Biochemist: Which surface of the target, a fungal palmitoyl-CoA hydrolase, does this minibinder cover?

Structural biologist: A sheet face and the neighbouring helix and loops. The binder lays two helices there and pairs its second strand with the sheet's edge. Structures and outcomes alike come from computation, with nothing measured in an assay.

Biochemist: The target sequence is MHCYFVLAGDSEIPVIYHVEHVREGRSFATRTVQARQRGKVIFTTTLSFVKMNSAGRKTVEHAFAMPDVPGPKEEEMPRFPQGEDGPFESQRLDIDNSADPKIPEAPWRNTNHKTDDSPQPHMKKCRQWIRARGTISPAGGHHAHLSALAYMSDSYFIGTVARVHKLWTFKPRRGGKPTIDEERLKKLLDEDEEKPARGKSLDEAEEERPEIGMMVSLDHSIYFHNPREFRADEWMFSEMESPWAGDGRGLVFSRIFTRDGRLIATCVQEGVVRLKQPSKSKL

The starting binder, our first reference, is MRRRFEFERPGNLSKLHQFIAFLIAELSRKSPDDFDWEKFEEVLQDFSDLMIENSKKKFKKMTVIIEIS

Folding the sequences together gives this model.
């Protein structure tokens, strides 16, 4: 499924979805879907379908292994953590920095004074557990789970670029007015191992971390793997990375696994990632 | 063929495009007359109910029109 986000839509206006059968074959089909409002295309996608069990008995098989990570917490989670709303929930894990050969294996190392370029942003992996909230009805079968996975696969995806660069997607203070409390800001700076040097104020630490001016998805591709071997209302593991960012754009990859380590989707997205520019010239 | 559906959902329209587009494309068959409108409505309504039960956002009425060719 290969998508383009052409224009922002308006939820108060009817959306017309048009399906076209580009090709219909015995084992393969190609379809397009376009969404329109007021005669303008706002979203378009092309999908390829392959008939189940059409490959014969001899096949080639391989997949990425799920990394060894802490399982999701089964106790009651905050229903809406940190302003996140909607039909799914997530538990963020720590960024994986293990692929950077510049970081020593020593557990006591002081890295905050020697690691301004280590680890590299493209070597970092952002990890989370995701699932639909509640229980998806059996009435929709696998159609419901696949559609829900398509919905979830776009969530927090382009934000990977901001996270690996430690950018503010939402500045905690604006014009000297707090948008979050000071204790929360201190925790956010500590959790990301972004500690201000001793003697710096919270204002100085906040100013050192750049703010996103614009962050929007341009496209999104999802490749479904094992489309009948998962439930979107059970915990799924998502691992995300950004191989490239430049010229106000970023590219992100994700892999989505079931809790027991089955690879069920691979995703790719490009988006606009632009910093807020200084309001006055700095030399 | 063309049918109108109304449902309630939280907030952002852009997150629904992949859900709806995947669902209608997957339910489409060789003939437009073979489209399973009942299955589409069941899946869409179940997802809408899940969103209503599990969101703190104010719900909005949304209209979609599905055209199969």
């Amino acid at each position: 499924m290969h998508c383009y986000f052409v224009l922002a839509g308006d939820s108060e206006i009817p959306v017309i979805y048009h399906v076209e059968h580009v090709r219909e074959g015995r084992s393969f089909a190609t379809r397009t879907v376009q969404a329109r409002q007021r005669g303008k295309v706002i979203f378009t996608t092309t999908l390829s379908f392959v008939k189940m069990n059409s490959a014969g008995r001899k096949t080639v098989e391989h997949a990425f292994a799920m990394p060894d990570v802490p399982g999701p917490k089964e106790e009651e989670m905050p229903r809406f953590p940190q302003g996140e709303d909607g039909p799914f929930e997530s538990q963020r894990l720590d960024i994986d920095n293990s692929a950077d050969p510049k970081i020593p294996e020593a557990p006591w190392r002081n890295t905050n004074h020697k690691t301004d370029d280590s680890p590299q942003p493209h070597m970092k992996k952002c990890r989370q557990w995701i699932r639909a909230r509640g229980t998806i009805s059996p009435a929709g079968g696998h159609h419901a789970h696949l559609s829900a996975l398509a919905y979830m696969s776009d969530s927090y995806f382009i934000g990977t670029v901001a996270r690996v660069h430690k950018l503010w997607t939402f500045k905690p203070r604006r014009g000297g007015k707090p948008t979050i409390d000071e204790e929360r800001l201190k925790k956010l700076l500590d959790e990301d191992e972004e500690k201000p040097a001793r003697g710096k104020s919270l204002d100085e630490a906040e100013e050192e971390r750049p703010e996103i001016g614009m962050m929007v998805s341009l496209d999104h591709s999802i490749y479904f793997h094992n489309p009948r071997e998962f439930r979107a209302d059970e915990w799924m593991f998502s691992e995300m990375e950004s191989p490239w960012a430049g010229d106000g754009r970023g590219l992100v990859f994700s892999r989505i696994f079931t809790r027991d380590g089955r690879l069920i989707a691979t995703c790719v997205q490009e988006g606009v990632v632009r910093l807020k520019q200084p309001s006055k010239s700095k030399l | 063929m063309r049918r109108r559906f109304e449902f309630e959902r939280p907030g952002n329209l852009s997150k629904l495009h992949q859900f709806i587009a995947f669902l209608i494309a997957e339910l489409s068959r060789k003939s437009p007359d073979d489209f399973d409108w009942e299955k589409f409505e069941e899946v869409l309504q179940d997802f809408s109910d899940l969103m209503i039960e599990n969101s703190k956002k104010k719900f909005k009425k949304m209209t979609v029109i599905i055209e199969i060719s």

Round one edits the binder with H17→M, S55→V and E67→Y. H17 hydrogen-bonds to target Y17, S55 has no steady partner, and E67 lies against target I16 and H18. Is this likely to strengthen binding?

Structural biologist: No, the prediction is that it weakens it. Y67 keeps the strand pairing, but M17 loses the hydrogen bond, a plausible cost.

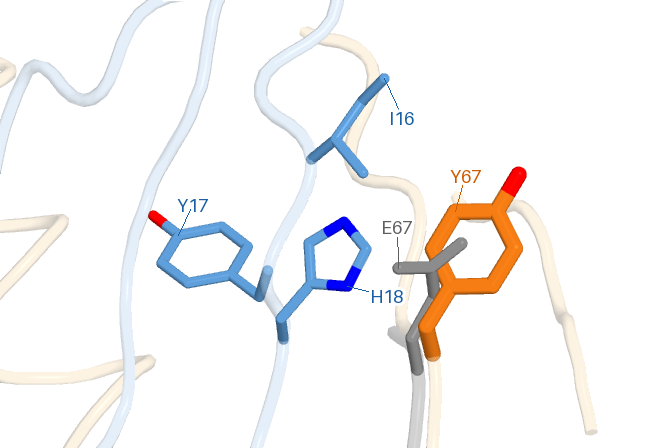
E67→Y beside target I16, Y17 and H18, with the old side chain gray, the new one orange and target residues blue. Only one of the repeated predictions is pictured each time, with dashes for its possible hydrogen bonds; the text counts only contacts that most of the models share.

Biochemist: Next, H17→P, S28→A and K56→G. Besides its hydrogen bond, H17 touches target I42 and F43; S28 meets target R31, and K56 is free. Better or worse than the reference?

Structural biologist: Worse, as modelled. P17 retains only F43, and proline may also strain the first helix.

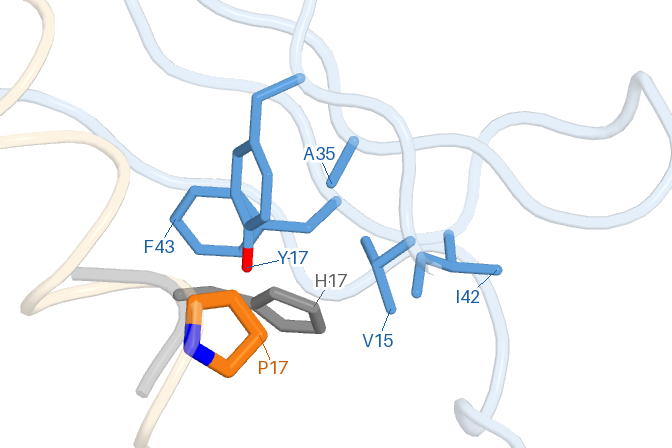
H17→P near target Y17, I42 and F43.

Biochemist: K39→L and V43→I are in the second helix. K39 hydrogen-bonds to target A139's backbone, and V43 rests on target G140 and A144. Does this variant bind more tightly?

Structural biologist: Yes, it is predicted to, and becomes the reference. L39 only grazes the target, while I43 keeps valine's partners. The longer branch may fit those small residues more snugly, though neither edit is isolated.

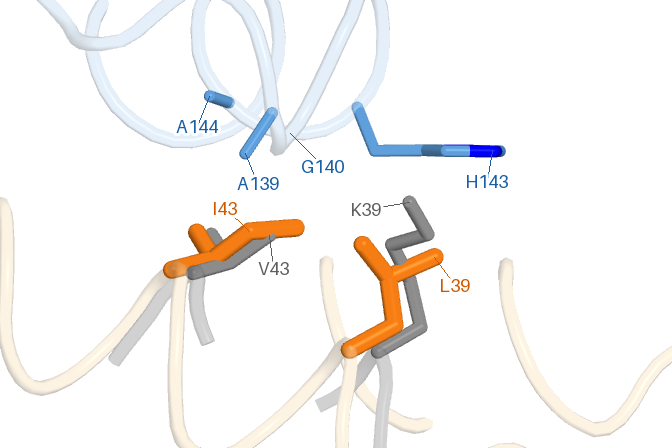
V43→I and K39→L by target A139, G140, H143 and A144.

Biochemist: With R2→H and E67→M, R2 starts out brushing target I16, and E67 pairs with the sheet's edge. Which way does binding move?

Structural biologist: Downward, in the prediction. H2 has no steady contact and M67 keeps glutamate's partners, so the contacts offer little explanation.

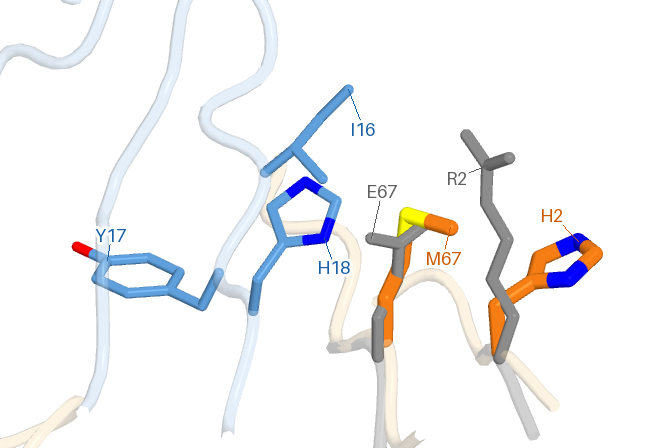
E67→M and R2→H near target I16, Y17 and H18.

Biochemist: Consider L16→N, A21→V and K56→Y. L16 skims target Y17 and Y151, A21 sits on target V33 and F43, and K56 grazes target Q82. An upgrade?

Structural biologist: No, a large predicted downgrade. V21 adds target Y17 and T45, N16 hardly reaches Y151, and binder K15 loses target D154 and S155. Polar asparagine might unsettle the helix, but the blame can't be assigned.

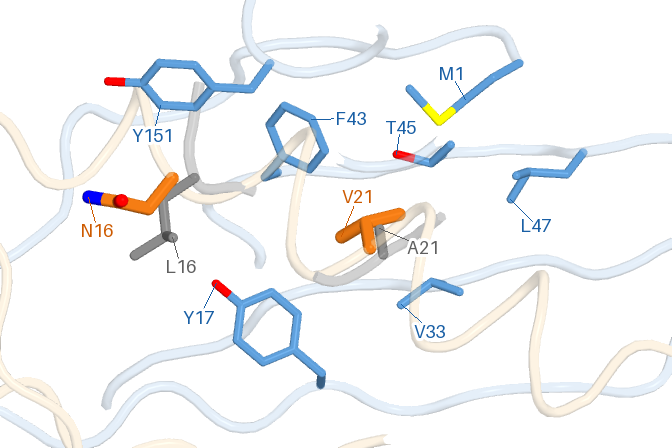
A21→V and L16→N with target Y17, V33, F43, T45 and Y151.

Biochemist: Now F22→L, L50→F and M62→Q. F22 touches target M1, L146, S147 and F224, L50 meets target G134, and M62 target V15. Do they improve binding?

Structural biologist: Yes, by prediction, and all three enter the reference. L22 keeps most of its hydrophobic partners, Q62 makes only glancing contact, and F50 spreads over target P87, F88, A132, G134 and T135. That broad ring packing may help, though the edits share the credit.

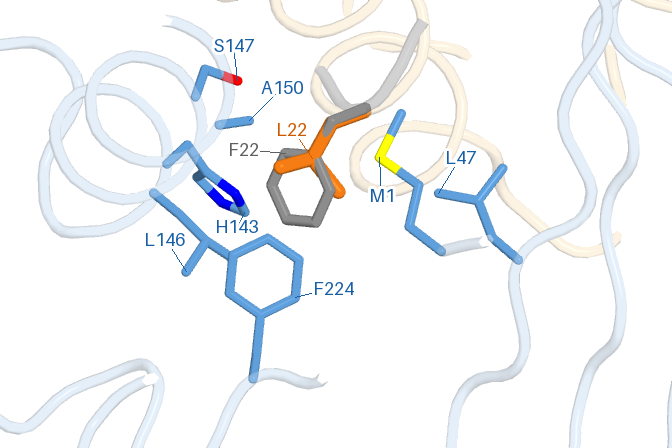
F22→L among target M1, L146, S147 and F224.

Biochemist: What about Q18→L and E26→Q? Q18 hydrogen-bonds to target D154 beside F5 and F43, and E26 to target H143 beside F49. Likely to strengthen binding?

Structural biologist: No, probably neutral in the model, so the reference stays. L18 trades its hydrogen bond for packing on target C3 and H220, while Q26 adds a bond to target S147. Gains and losses may cancel.

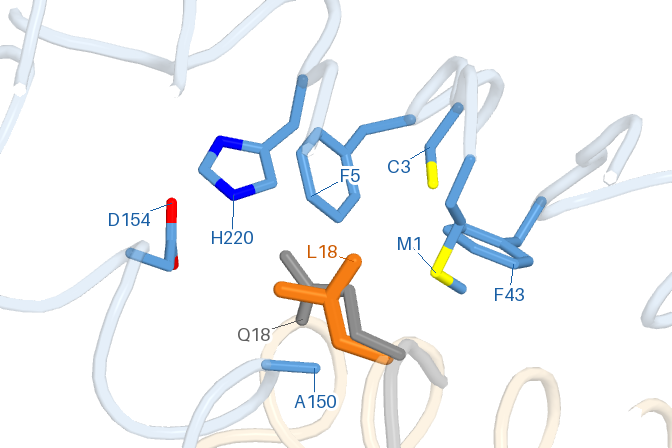
Q18→L among target C3, F5, F43, D154 and H220.

Biochemist: Take A21→S, F50→M and M51→W. A21 touches target V33, F50 covers the target loops, and M51 meets target P87. Better or worse?

Structural biologist: Neither; predicted binding looks about equal. S21 and W51 keep their partners, and M50 contacts just target I136. The ring is evidently replaceable here, perhaps with tryptophan compensating.

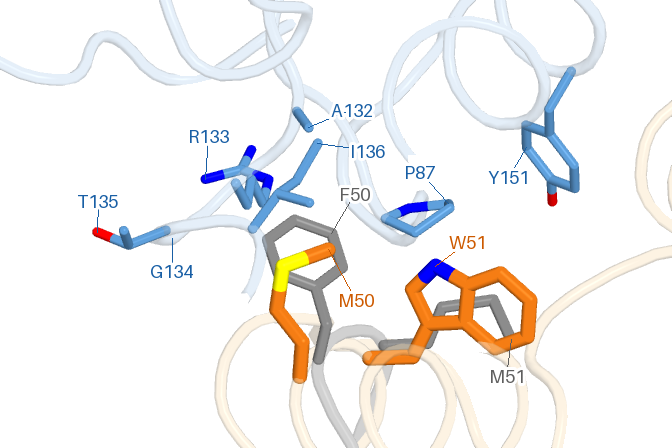
F50→M and M51→W near target P87, G134 and I136.

Biochemist: Then A21→Q, F50→L and I65→P. A21 and F50 sit as before, and I65 makes backbone hydrogen bonds to target V15 and Y17. Is binding tighter?

Structural biologist: No, it is computed to be far weaker. P65 loses that pairing, as suits a residue with no amide hydrogen. L50 only skims the loops, and Q21 may crowd the sheet despite hydrogen-bonding to target T45.

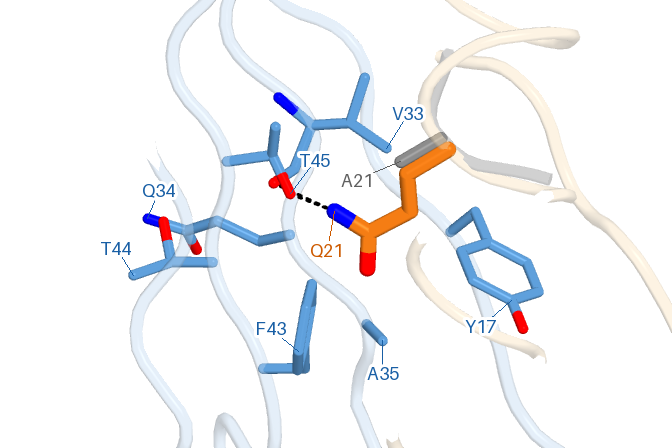
A21→Q against target Y17, V33, F43 and T45.

Biochemist: E67→T and I68→V alter the strand where it lies on target I16, H18 and V19. In which direction does binding change?

Structural biologist: No shift is predicted. T67 keeps the backbone bonds and V68 still meets V19. Both branched residues suit a strand, which probably preserves the pairing.

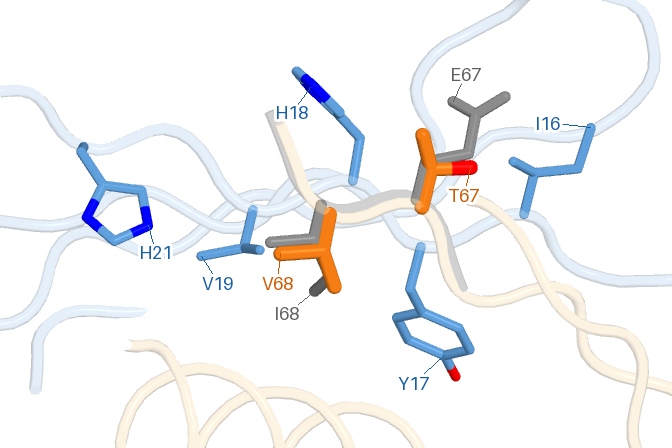
E67→T and I68→V along target I16 through V19.

Biochemist: How about L13→Y, K57→L and E67→S? L13 touches target G9 and V15, K57 forms a salt bridge with target D85, and E67 flanks target H18. An upgrade?

Structural biologist: More of a predicted sidegrade. Y13 hydrogen-bonds to the backbone of target A8 and D10, and S67 to H18, possibly offsetting the lost salt bridge.

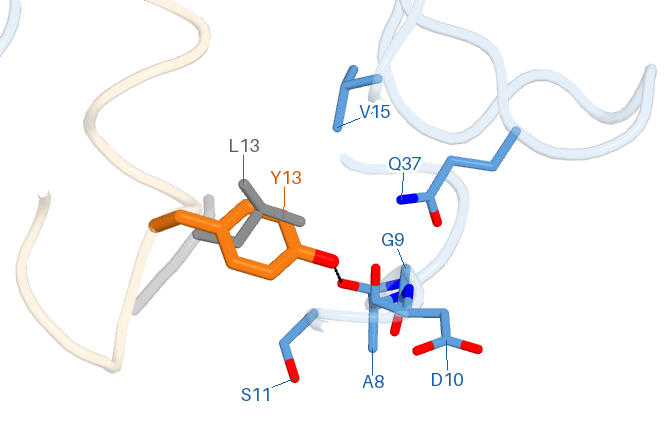
L13→Y beside target A8, G9, D10 and S11.

Biochemist: Next come A21→L, K61→F and Q62→R. A21 rests on target V33, while K61 and Q62 brush target S11. Does binding improve?

Structural biologist: No, the model makes it much worse. R62 gains a salt bridge with target E12, and F61 finds no partner. L21 reaches target Y17, F43 and T45, while binder Q18 loses its bond to D154, suggesting that the bulk displaces the helix.

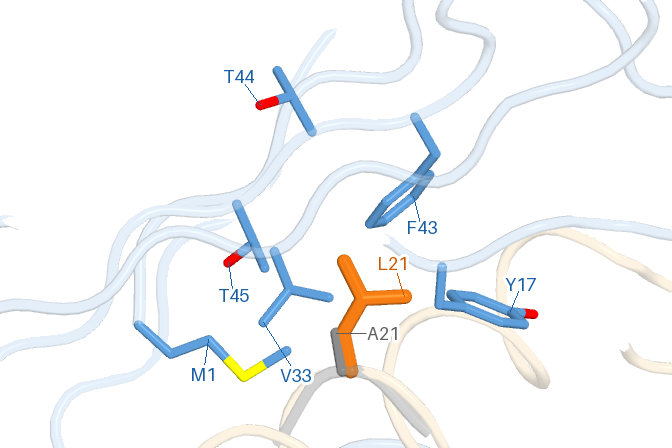
A21→L against target Y17, V33, F43 and T45.

Biochemist: And L16→Y with A21→F? L16 lightly touches target Y17 and Y151, and A21 faces V33. Are these likely to strengthen binding?

Structural biologist: No, a sharp weakening is expected. Y16 lies on Y151 and F21 presses widely against the sheet, but binder Q18 again loses its D154 bond, and binder F19 its bond to target S147. Crowding seems likely, although Y16 could contribute.

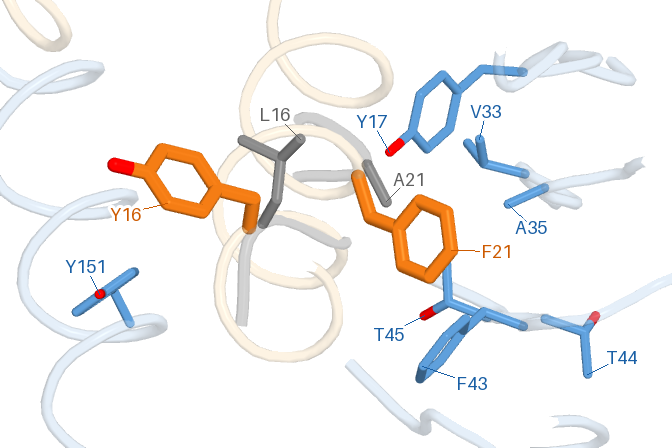
A21→F and L16→Y with target V33, F43, T45 and Y151.

Biochemist: H17→F and F50→L replace the histidine bonded to target Y17 and the ring on target P87 and F88. Better or worse?

Structural biologist: Predicted worse. F17 adds target F5 and A35 but loses the hydrogen bond, and L50 makes only faint contact. Every variant replacing H17 fares worse, hinting that the bond matters, though none changes it alone.

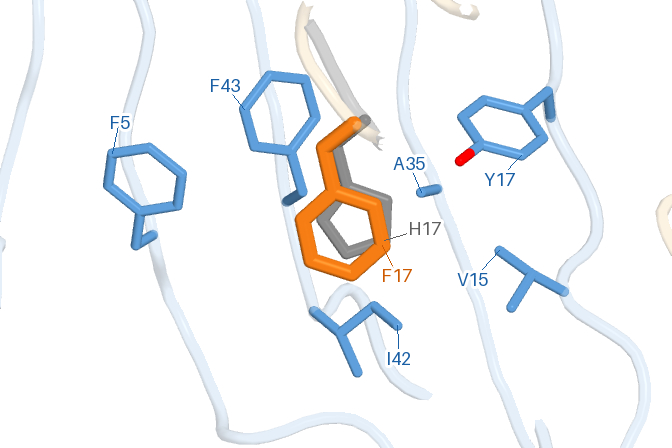
H17→F among target F5, Y17, A35, I42 and F43.

Biochemist: For Q18→R and I65→L, Q18 starts bonded to target D154, and I65 pairs with the strand beside target I16. Is binding any tighter?

Structural biologist: No, about as tight, by prediction. R18 forms a salt bridge with D154, and L65 keeps the pairing. The cost of burying charge may cancel any gain.

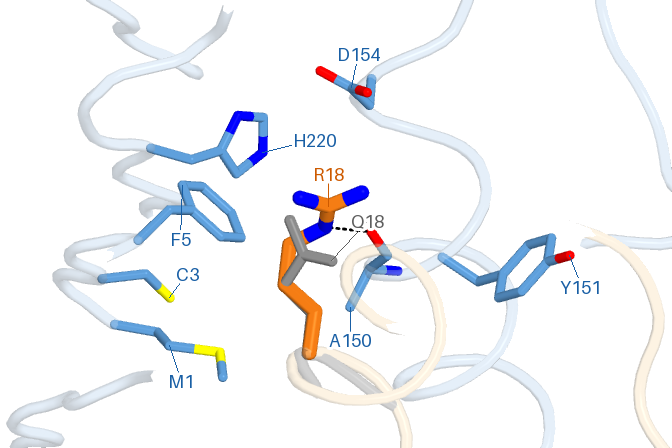
Q18→R near target F5, A150, D154 and H220.

Biochemist: A21→V and E26→Q return together, changing the residues on target V33 and H143. Which way does binding go?

Structural biologist: The prediction stays level. V21 adds target Y17, F43 and T45, and Q26 bonds to H143 and S147. Valine can apparently fit, so the earlier large drop may owe more to L16→N or K56→Y.

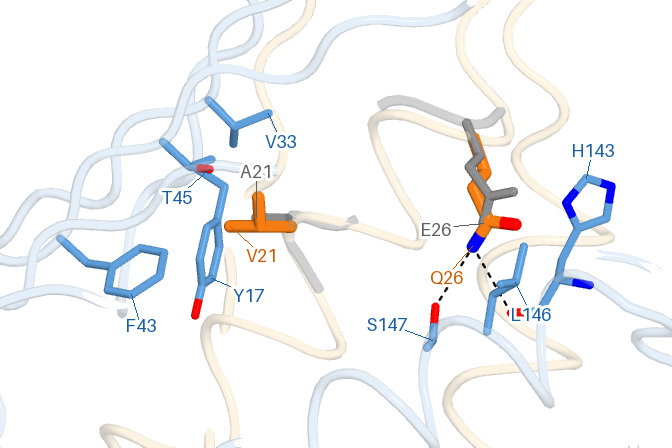
E26→Q and A21→V with target V33, T45, H143 and S147.

Biochemist: Consider I24→L, E53→D and N54→T. I24 contacts target Y17, V19 and V33, E53 grazes target R79, and N54 hydrogen-bonds to it. An upgrade?

Structural biologist: No, a predicted downgrade. L24 loses V33, and neither D53 nor T54 reaches R79. Either loss could be responsible.

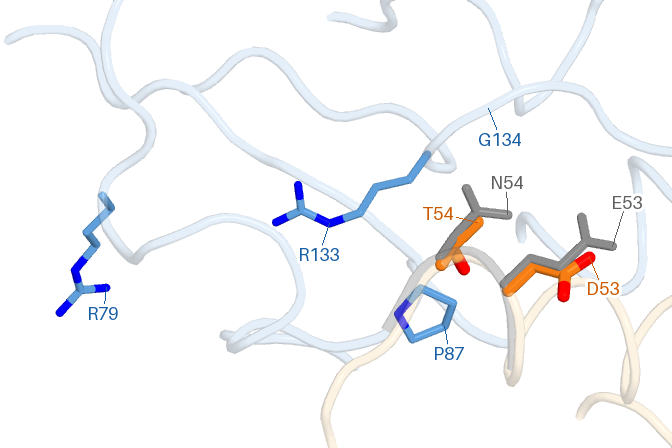
N54→T and E53→D near target R79 and R133.

Biochemist: So which design is best overall?

Structural biologist: The one carrying K39→L, V43→I, F22→L, L50→F and M62→Q, predicted to bind far better than the start, with a confidently modelled interface.

Its sequence is MRRRFEFERPGNLSKLHQFIALLIAELSRKSPDDFDWELFEEILQDFSDFMIENSKKKFKKQTVIIEIS

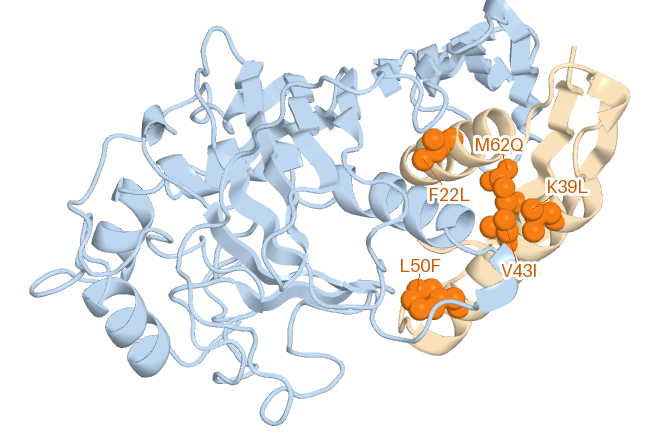
The final complex, with the target pale blue, the binder pale orange and side chains differing from the start as orange spheres.

Biochemist: What does this target want from a binder?

Structural biologist: The predictions favor a first helix with histidine at 17 bonding to target Y17, a small residue at 21 over V33, and hydrophobic L22 and I24. Position 18 tolerates glutamine, leucine or arginine, and 26 glutamate or glutamine. In the second helix they favor I43 against the target's helix, F50 across its loops, and N54 reaching R79. The strand from binder 63 to 69 should keep its backbone pairing, with glutamate or a small polar residue at 67. Since the edits come in groups, the cautions are inferences: avoid anything larger than valine at 21, proline in the paired strand, leucine at 50, and tyrosine or methionine at 67.